# Notebook: an antibody Fv against a copper chaperone

An arginine was the most distinctive residue of this site. In the starting model it touched both antibody chains and met an acidic side chain, several backbone hydrogen bonds and nonpolar contacts. It belongs to the copper chaperone PCu(A)C from *Methylobacterium*, a member of a protein family that helps deliver copper to respiratory enzymes.

Everything below, structures and binding outcomes alike, was inferred by computation and not observed in an experiment.

Target sequence: MRTVTLALLATTLTFAAAPAALATELQATRPISIDLASFRGSAYYTETKDGYRVVATLATVNSGAEQPQVIRMVTTLNADQTVHLSVPGALGTDGRETTIAFSRRGNRVDVAAAE

Starting Fv, heavy chain (HC) and light chain (LC): VH: QVQLVQSGAEVKKPGSSVKVSCKASGGTFTDYLFSWVRQAPGQGLEWMGGIDPEDGVTNYAQKFQGRVTITADESTSTAYMELSSLRSEDTAVYYCARERVTGTPAELGFGVWGQGTLVTVSS VL: AIRMTQSPSSVSASVGDRVTITCRASQGIVVFLAWYQQKPGRAPKLLISTASNLQSGVPSRFSGGGSGRGFTLTISSLQLEDFATYYCQQLGILSSTFGQGTKVEIK

Computed backbone of the complex, before any changes:
């Protein structure tokens, strides 16, 4: 009997894609706007001899009555490196602490918010 | 003592170009982003563009795209703005200003300005 | 590009008056806004960064507020040296827009 095997696996992959939908690809040498659910701001990166230099100005959003947390920062990413920043006291839409990640994969740099 | 000292006033003919310099003292030159802001007589402030001197990254206001070139020379701690194809409406005071590349909320904004450079475009 | 609209364009006031200047952004900018004072023939001076952060050396009669799209600069008791033009500025990274300015004049 062949009745049970058809519908099983199509639905399990949708959850793995959700974190990627919360990412913004940065541009080399050109500032772009960041408009993520938990962060607003702008950033760019440059390729340097020491790695990919990321310059960003960011504010937390959707954190309830709490004042926005604001930072202007620089970080340098090695190949396949991810740098995480946590914002204590700022809660995301699901009640967890807001984090931001800068990720380099090959020649691509992404910024993402978790929560 | 932190200062931005700009080159002197200039009188230019329509169709020519002008290059204004902005020499920075105090602090490390590459710790700052530099911007150029102009002000026509009796008018408001108009952001023209800016540069990150570390890598030469620039961005320009759409109005000036194609006519303005902003550069920086780390060895002399000097930023430059060149405006081409000058017209009479480009008559203005041109300011340079700097802001920190990294900082807390209280440290953002154009905290230090040059004295301004008057550029007069007359036929 | 983000547009910044100030109101009023000018205000006539006397020493001791409370003056409030409004700045509106064409889209939400959280708190990425600064205020400047400019006197004739002089470079602008930063008064307030990130909506509400008063700069060192700026008198406490100056205050800033707001978030999102609407922002205010308040002078609680106007002094003679406060007659000037005031500008708001959207703060970006290598990107900025100024409001058109508000002139504060002696009545």
């Amino acid at each position: 009997m062949r009745t049970v095997t058809l519908a099983l696996l199509a639905t399990t992959l949708t959850f793995a894609a959700a974190p990627a939908a919360l990412a913004t690809e940065l541009q080399a040498t050109r500032p772009i706007s960041i408009d993520l659910a938990s962060f607003r701001g702008s950033a760019y990166y440059t390729e340097t001899k020491d790695g990919y230099r990321v310059v960003a100005t960011l504010a937390t959003v959707n954190s309830g009555a709490e004042q926005p947390q604001v930072i202007r920062m620089v970080t340098t990413l090695n190949a396949d490196q991810t740098v995480h920043l946590s914002v204590p006291g700022a809660l995301g839409t699901d009640g967890r602490e807001t984090t931001i990640a800068f990720s380099r994969r090959g020649n691509r740099v992404d910024v993402a918010a978790a929560e | 003592q932190v200062q931005l000292v700009q080159s002197g006033a200039e009188v230019k003919k329509p169709g020519s170009s002008v290059k204004v310099s902005c020499k920075a003292s105090g602090g490390t030159f590459t710790d700052y982003l530099f911007s150029w802001v102009r002000q026509a007589p009796g008018q408001g402030l108009e952001w023209m563009g800016g540069i990150d001197p570390e890598d030469g990254v620039t961005n320009y206001a759409q109005k000036f795209q194609g006519r303005v070139t902003i550069t920086a020379d780390e060895s002399t701690s000097t930023a430059y703005m060149e405006l081409s194809s000058l017209r009479s409406e480009d008559t203005a005071v041109y300011y340079c200003a700097r802001e920190r590349v990294t900082g807390t909320p209280a440290e953002l904004g154009f905290g230090v300005w040059g004295q301004g450079t008057l550029v007069t475009v007359s036929s | 590009a983000i547009r910044m609209t100030q109101s009023p364009s000018s205000v006539s006031a006397s020493v001791g008056d409370r003056v409030t200047i409004t700045c509106r952004a064409s889209q939400g900018i959280v708190v990425f806004l600064a205020w400047y004072q400019q006197k004739p023939g002089r470079a602008p001076k930063l008064l307030i960064s990130t909506a509400s952060n008063l700069q060192s050396g700026v008198p406490s009669r100056f205050s800033g507020g707001g978030s999102g799209r609407g922002f205010t600069l308040t002078i609680s008791s106007l002094q003679l040296e406060d007659f000037a033009t005031y500008y708001c500025q959207q703060l970006g990274i290598l990107s900025s827009t100024f409001g058109q300015g508000t002139k504060v004049e002696i009545k």

Antibody residues are numbered sequentially along each chain. The arginine is target Arg72. Near it lay a second one, target Arg53, which faced the acidic CDR-H2 residues HC Asp52, HC Glu54 and HC Asp55. CDR-H3 ran along target Val70 to Val74. The light chain covered a more nonpolar stretch, including target Leu58, Ala59, Val61 and Pro68. Each mutant was compared with the incumbent, the best design so far, which at first was the starting Fv.

## 1. LC Val30→Thr

The change LC Val30→Thr gave a predicted loss, and the incumbent stayed. LC Val30, in CDR-L1, had rested against target Arg40, Ala59, Val61 and Pro68. In the mutant, Thr30 kept only the contact with Arg40. Threonine is close to valine in size but carries a hydroxyl, so a likely reason is that a more polar side chain suited this largely nonpolar patch less well.

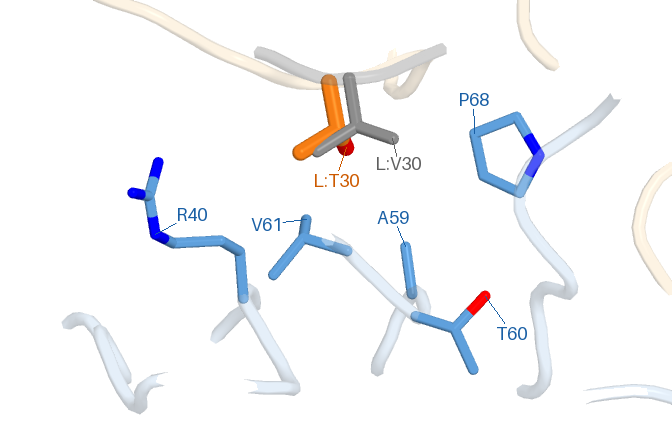
LC Val30→Thr, with the old side chain in gray, the new one in orange and target Arg40, Ala59, Thr60, Val61 and Pro68 in blue. Throughout, dashed lines are the polar contacts of just the one model drawn; the text counts only contacts that most of the models share.

## 2. LC Val30→Ile

With LC Val30→Ile, the mutant underperformed the incumbent in silico and was set aside. Isoleucine is nonpolar like valine, only slightly larger, and it touched the same four target residues: Arg40, Ala59, Val61 and Pro68. The listed contacts therefore do not explain the loss. The extra bulk may have fitted less comfortably, but that is a guess.

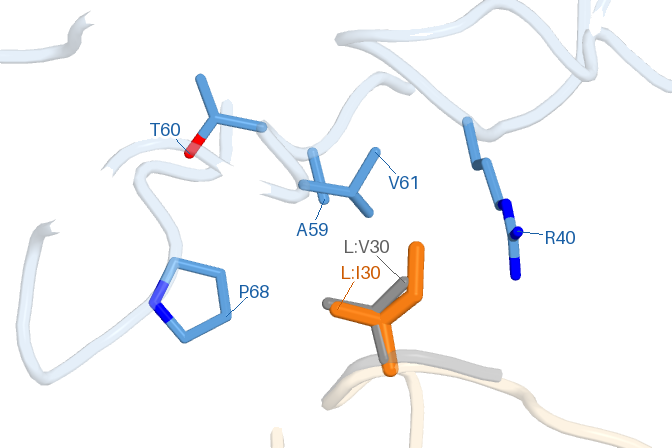
LC Val30→Ile beside target Arg40, Ala59, Thr60, Val61 and Pro68.

## 3. HC Glu99→Gln + HC Thr102→Asp + LC Val30→Tyr

The mutant combining HC Glu99→Gln, HC Thr102→Asp and LC Val30→Tyr showed a large predicted loss; the incumbent was kept. In CDR-H3, HC Glu99 had formed a salt bridge with target Arg72, and HC Thr102 had lain against target Met73 and Val74. LC Val30 had covered its patch in CDR-L1. The mutant's modelled complex was too uncertain for its new contacts to be read. Glutamine has no charge to pair with Arg72, which may have contributed, but the three changes cannot be separated.

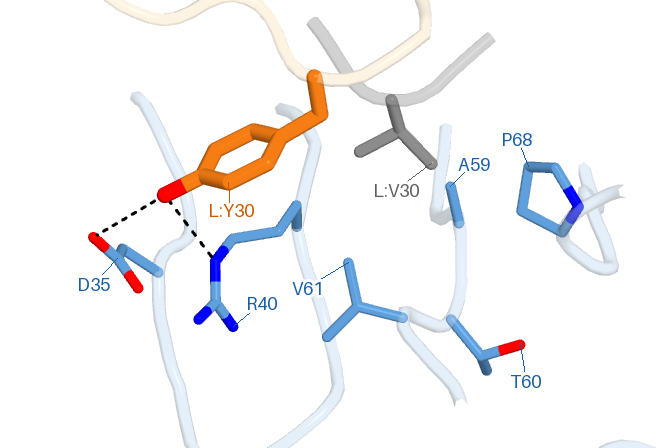
LC Val30→Tyr, with target Asp35, Arg40, Ala59, Thr60, Val61 and Pro68.

## 4. HC Asp52→Tyr + HC Asp55→Glu + LC Thr50→Ile

HC Asp52→Tyr, HC Asp55→Glu and LC Thr50→Ile went in together, and the mutant ranked below the incumbent, a predicted loss. In CDR-H2, HC Asp52 had hydrogen-bonded to target Tyr44 and formed a salt bridge with target Arg53; Tyr52 made only marginal contacts. HC Glu55 kept the salt bridge to Arg53 and the hydrogen bond to target Thr46, and added one to Tyr44. LC Ile50, in CDR-L2, gained a firmer contact with target Val70. Losing the negative charge at HC 52 is a plausible cause, though no single change was isolated.

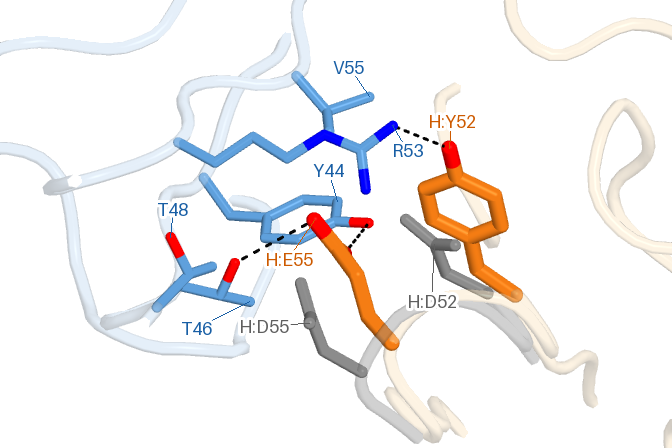
HC Asp55→Glu and HC Asp52→Tyr near target Tyr44, Thr46, Thr48, Arg53 and Val55.

## 5. HC Gly103→Ala

For HC Gly103→Ala the prediction was about level with the incumbent, which remained in place. HC Gly103, in CDR-H3, had made a backbone-to-backbone hydrogen bond with target Arg72. Ala103 kept it, and its small side chain also touched Arg72. Elsewhere, HC Thr102 lost its contacts with target Met73 and Val74, and LC Gly92 lost its backbone hydrogen bond to Arg72. Why these losses did not register in the ranking is not clear from the contacts.

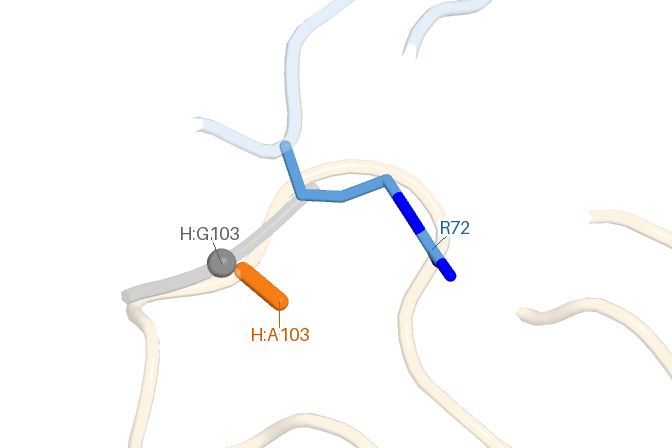
HC Gly103→Ala next to target Arg72.

## 6. HC Leu33→Phe

The mutant with HC Leu33→Phe came out roughly even with the incumbent, so the leucine stayed. In CDR-H1, HC Leu33 had made only slight contact with target Tyr44 and Arg72. The larger, aromatic Phe33 lay against target Val55 and Arg72. At the same time HC Asn59 lost its contact with target Pro31, and LC Ile93 exchanged contacts with target Ser42 and Arg72 for one with Thr57. The new contacts may simply have been offset by those lost.

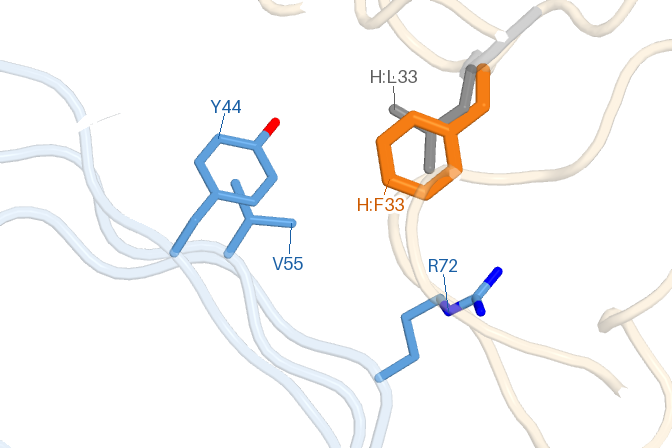
HC Leu33→Phe with target Tyr44, Val55 and Arg72.

## 7. LC Gly92→Leu

LC Gly92→Leu produced a large predicted loss and was not carried forward. LC Gly92, in CDR-L3, had offered a backbone hydrogen bond to target Arg72. Leu92 instead bonded through its backbone to target Ser42 and lay against Gly41 and Ser42, while the neighbouring LC Leu91 took up a backbone hydrogen bond to Arg72. The whole modelled pose shifted, and both HC Asp52 and HC Val57 lost their contacts with target Tyr44. A probable reason is that a bulky side chain did not fit where glycine had none.

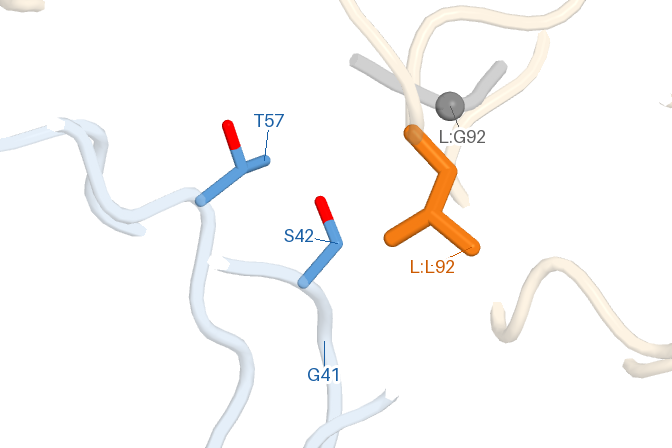
LC Gly92→Leu with target Gly41, Ser42 and Thr57.

## 8. HC Glu99→Gln + HC Thr102→Ser + HC Pro105→Asp

Three CDR-H3 changes, HC Glu99→Gln, HC Thr102→Ser and HC Pro105→Asp, together underperformed by a wide margin in silico, leaving the incumbent unchanged. Where HC Glu99 had held a salt bridge, Gln99 had only a faint contact with target Arg72. Ser102 kept target Met73 but lost Val74, and Asp105 still touched target Val70. LC Ile93 also lost its backbone hydrogen bond to target Ser42. The missing charge at HC 99 again offers a reasonable explanation, but the trio does not prove it.

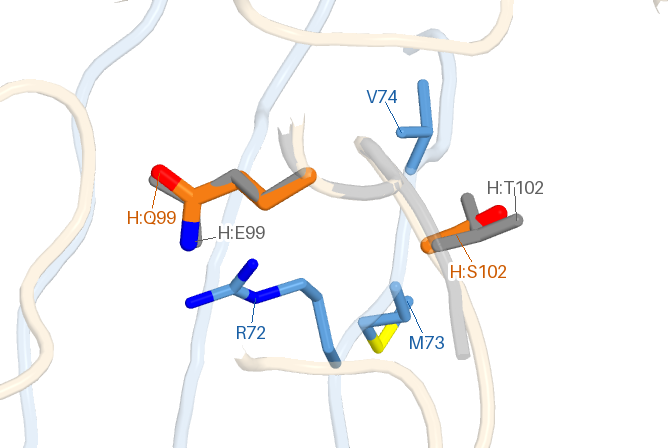
HC Thr102→Ser and HC Glu99→Gln facing target Arg72, Met73 and Val74.

## 9. HC Pro105→Gly

HC Pro105→Gly, made alone, brought a predicted gain, and Gly105 became part of the new incumbent. HC Pro105, in CDR-H3, had touched target Val70 with its side chain. Gly105 gave up that contact and formed a backbone-to-backbone hydrogen bond with Val70 instead. Proline has no backbone N–H and glycine does, and glycine is also more flexible; either may have helped the loop make this bond.

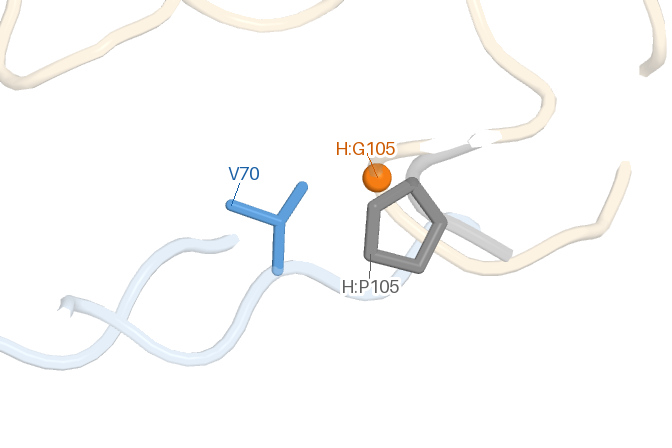
HC Pro105→Gly beside target Val70.

## 10. HC Asp55→Ser

Against the incumbent now carrying HC Gly105, HC Asp55→Ser was a predicted loss, and Asp55 was retained. In CDR-H2, HC Asp55 had hydrogen-bonded to target Thr46 and formed a salt bridge with target Arg53. Ser55 still touched Thr46 but had neither interaction. Serine is small and uncharged, so the loss probably reflects the missing negative charge near Arg53.

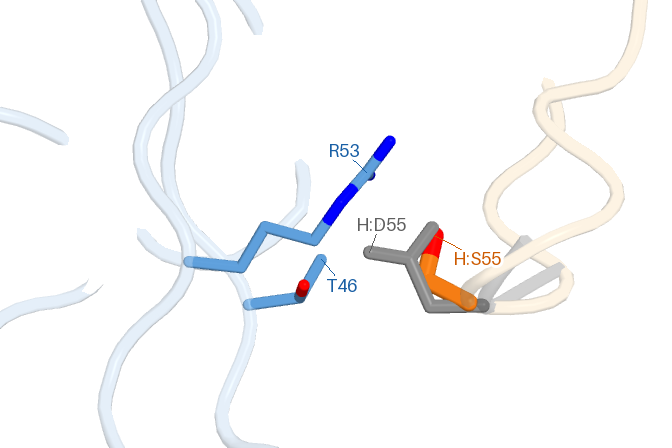
HC Asp55→Ser near target Thr46 and Arg53.

## 11. HC Glu54→Phe + HC Val57→Ala + HC Gly103→Pro

HC Glu54→Phe, HC Val57→Ala and HC Gly103→Pro were tried as one mutant, which suffered a large predicted loss; none was kept. In CDR-H2, Phe54 still lay against target Arg53, and Ala57 still touched target Thr29 and Tyr44. CDR-H3 changed more: Pro103 touched Arg72 but lost the backbone hydrogen bond that Gly103 had made, and HC Gly105 lost its bond to Val70. Proline's lack of a backbone N–H may have disturbed this loop, though the combination leaves the blame unassigned.

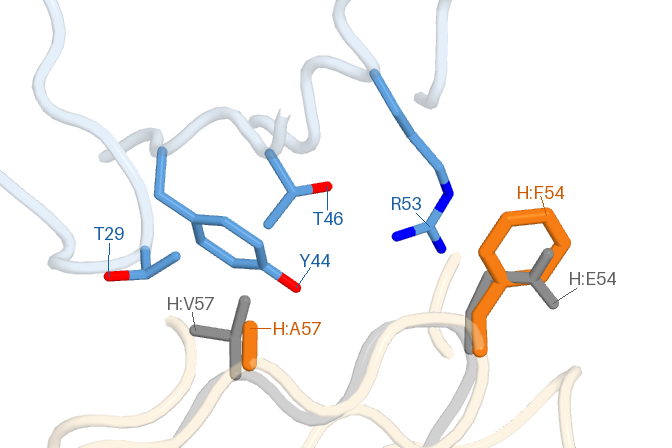
HC Val57→Ala and HC Glu54→Phe with target Thr29, Tyr44, Thr46 and Arg53.

## 12. HC Asp52→Asn + LC Phe32→Tyr + LC Ile93→Tyr

The combination of HC Asp52→Asn, LC Phe32→Tyr and LC Ile93→Tyr fell far below the incumbent in the predictions and was dropped. HC Asp52 had bridged to target Arg53. LC Phe32, in CDR-L1, had covered target Gly41, Thr57, Leu58 and Ala59, and LC Ile93, in CDR-L3, had touched target Pro31, Ser42, Tyr44, Val55, Ala56 and Arg72. No reliable arrangement emerged for the mutant, so its contacts cannot be compared. Asparagine removed a charge and the tyrosines added polarity, but which change mattered is unknown.

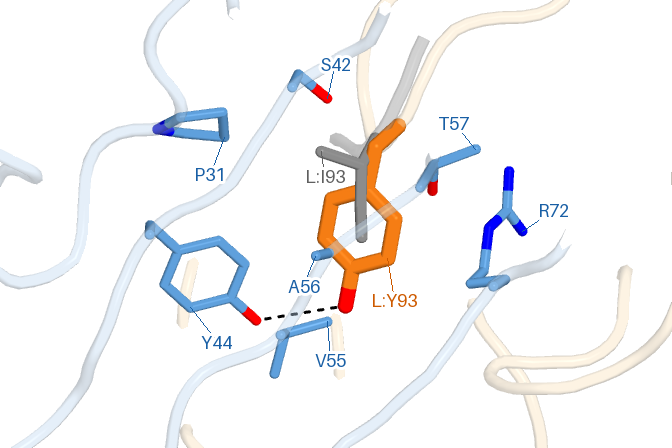
LC Ile93→Tyr with target Pro31, Ser42, Tyr44, Val55, Ala56, Thr57 and Arg72.

## 13. HC Arg100→Pro + HC Thr102→Val + HC Thr104→Pro

Changing HC Arg100→Pro, HC Thr102→Val and HC Thr104→Pro together made little predicted difference, and the incumbent stayed as it was. All three lie in CDR-H3. Pro100 kept the backbone hydrogen bond to target Arg72, Val102 kept target Met73 and Val74, and Pro104 touched Val70 as lightly as threonine had. The unchanged contacts agree with the level result. At HC 100 the listed contact came from the backbone, so the arginine side chain may have mattered little.

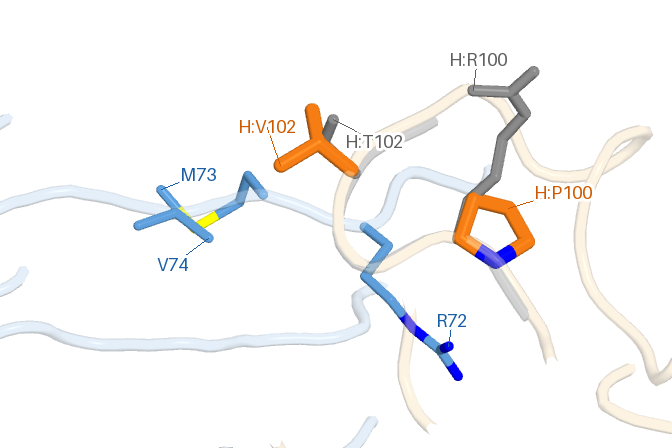
HC Thr102→Val and HC Arg100→Pro near target Arg72, Met73 and Val74.

## 14. HC Arg100→Pro + HC Val101→Ile + LC Ile93→Leu

HC Arg100→Pro, HC Val101→Ile and LC Ile93→Leu together outperformed the incumbent in silico, and all three joined HC Gly105 in the new one. Pro100 again kept the backbone hydrogen bond to target Arg72. HC Val101 had made only glancing contacts; Ile101 lay firmly against target Val55 and Val74. LC Leu93 kept most of isoleucine's contacts, trading Pro31 for Ala43, while LC Leu94 picked up Pro31. The larger nonpolar side chain at HC 101 may have helped, but the gain belongs to the trio.

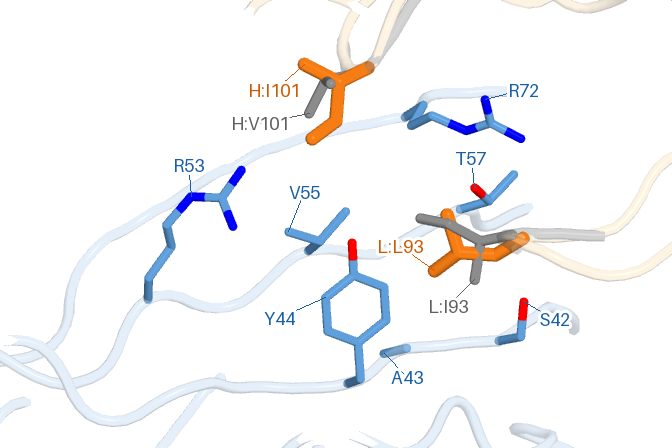
LC Ile93→Leu and HC Val101→Ile with target Ser42, Ala43, Tyr44, Arg53, Val55, Thr57 and Arg72.

## 15. HC Glu54→Met

HC Glu54→Met left the prediction essentially unchanged, so Glu54 remained. In CDR-H2, both residues lay against target Arg53, and LC Phe32 gained a contact with target Val70. No salt bridge was listed for Glu54 in the incumbent, which may be why an uncharged side chain served about equally well.

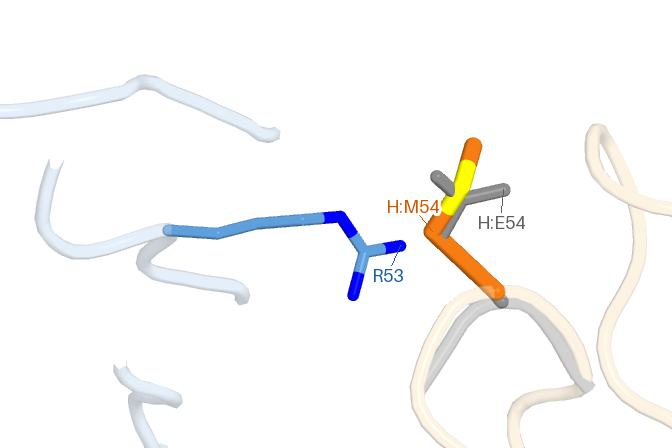
HC Glu54→Met beside target Arg53.

## The final design

The best design was the incumbent from the fourteenth mutant. It carried HC Arg100→Pro, HC Val101→Ile, HC Pro105→Gly and LC Ile93→Leu, and was predicted to bind better than the start.

Final Fv, heavy and light chains: VH: QVQLVQSGAEVKKPGSSVKVSCKASGGTFTDYLFSWVRQAPGQGLEWMGGIDPEDGVTNYAQKFQGRVTITADESTSTAYMELSSLRSEDTAVYYCAREPITGTGAELGFGVWGQGTLVTVSS VL: AIRMTQSPSSVSASVGDRVTITCRASQGIVVFLAWYQQKPGRAPKLLISTASNLQSGVPSRFSGGGSGRGFTLTISSLQLEDFATYYCQQLGLLSSTFGQGTKVEIK

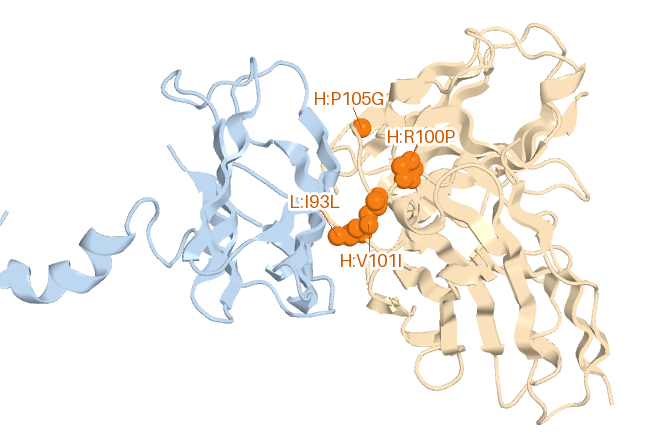
The whole final complex, with the target in pale blue, the binder in pale orange and the side chains that differ from the start as orange spheres.

## What this target wants from a binder

The predictions favored negative charge facing the two target arginines. At HC 55, aspartate outperformed serine in a single change, while glutamate kept the salt bridge to Arg53 but was tested only in a losing group. Aspartate at HC 52 and glutamate at HC 99 also look worth keeping, although their replacements were always tested in combination. HC 54 seemed more tolerant, since methionine did about as well as glutamate.

In CDR-H3, the backbone deserved as much care as the side chains. Glycine at HC 105 was favored over proline, and HC 103 accepted alanine; proline there appeared only in a heavily losing group. Proline at HC 100 kept its backbone bond to Arg72 in both mutants that carried it. Isoleucine at HC 101 was part of a gain that it may not have caused.

On the light chain, the predictions favored valine at LC 30, where even isoleucine lost, and glycine at LC 92, where leucine was costly. Leucine at LC 93 came with a gain and tyrosine with a large loss, each alongside other changes, so a nonpolar side chain is the cautious choice. Best avoided were added bulk at LC 92, added polarity at LC 30 and the loss of the acid at HC 55.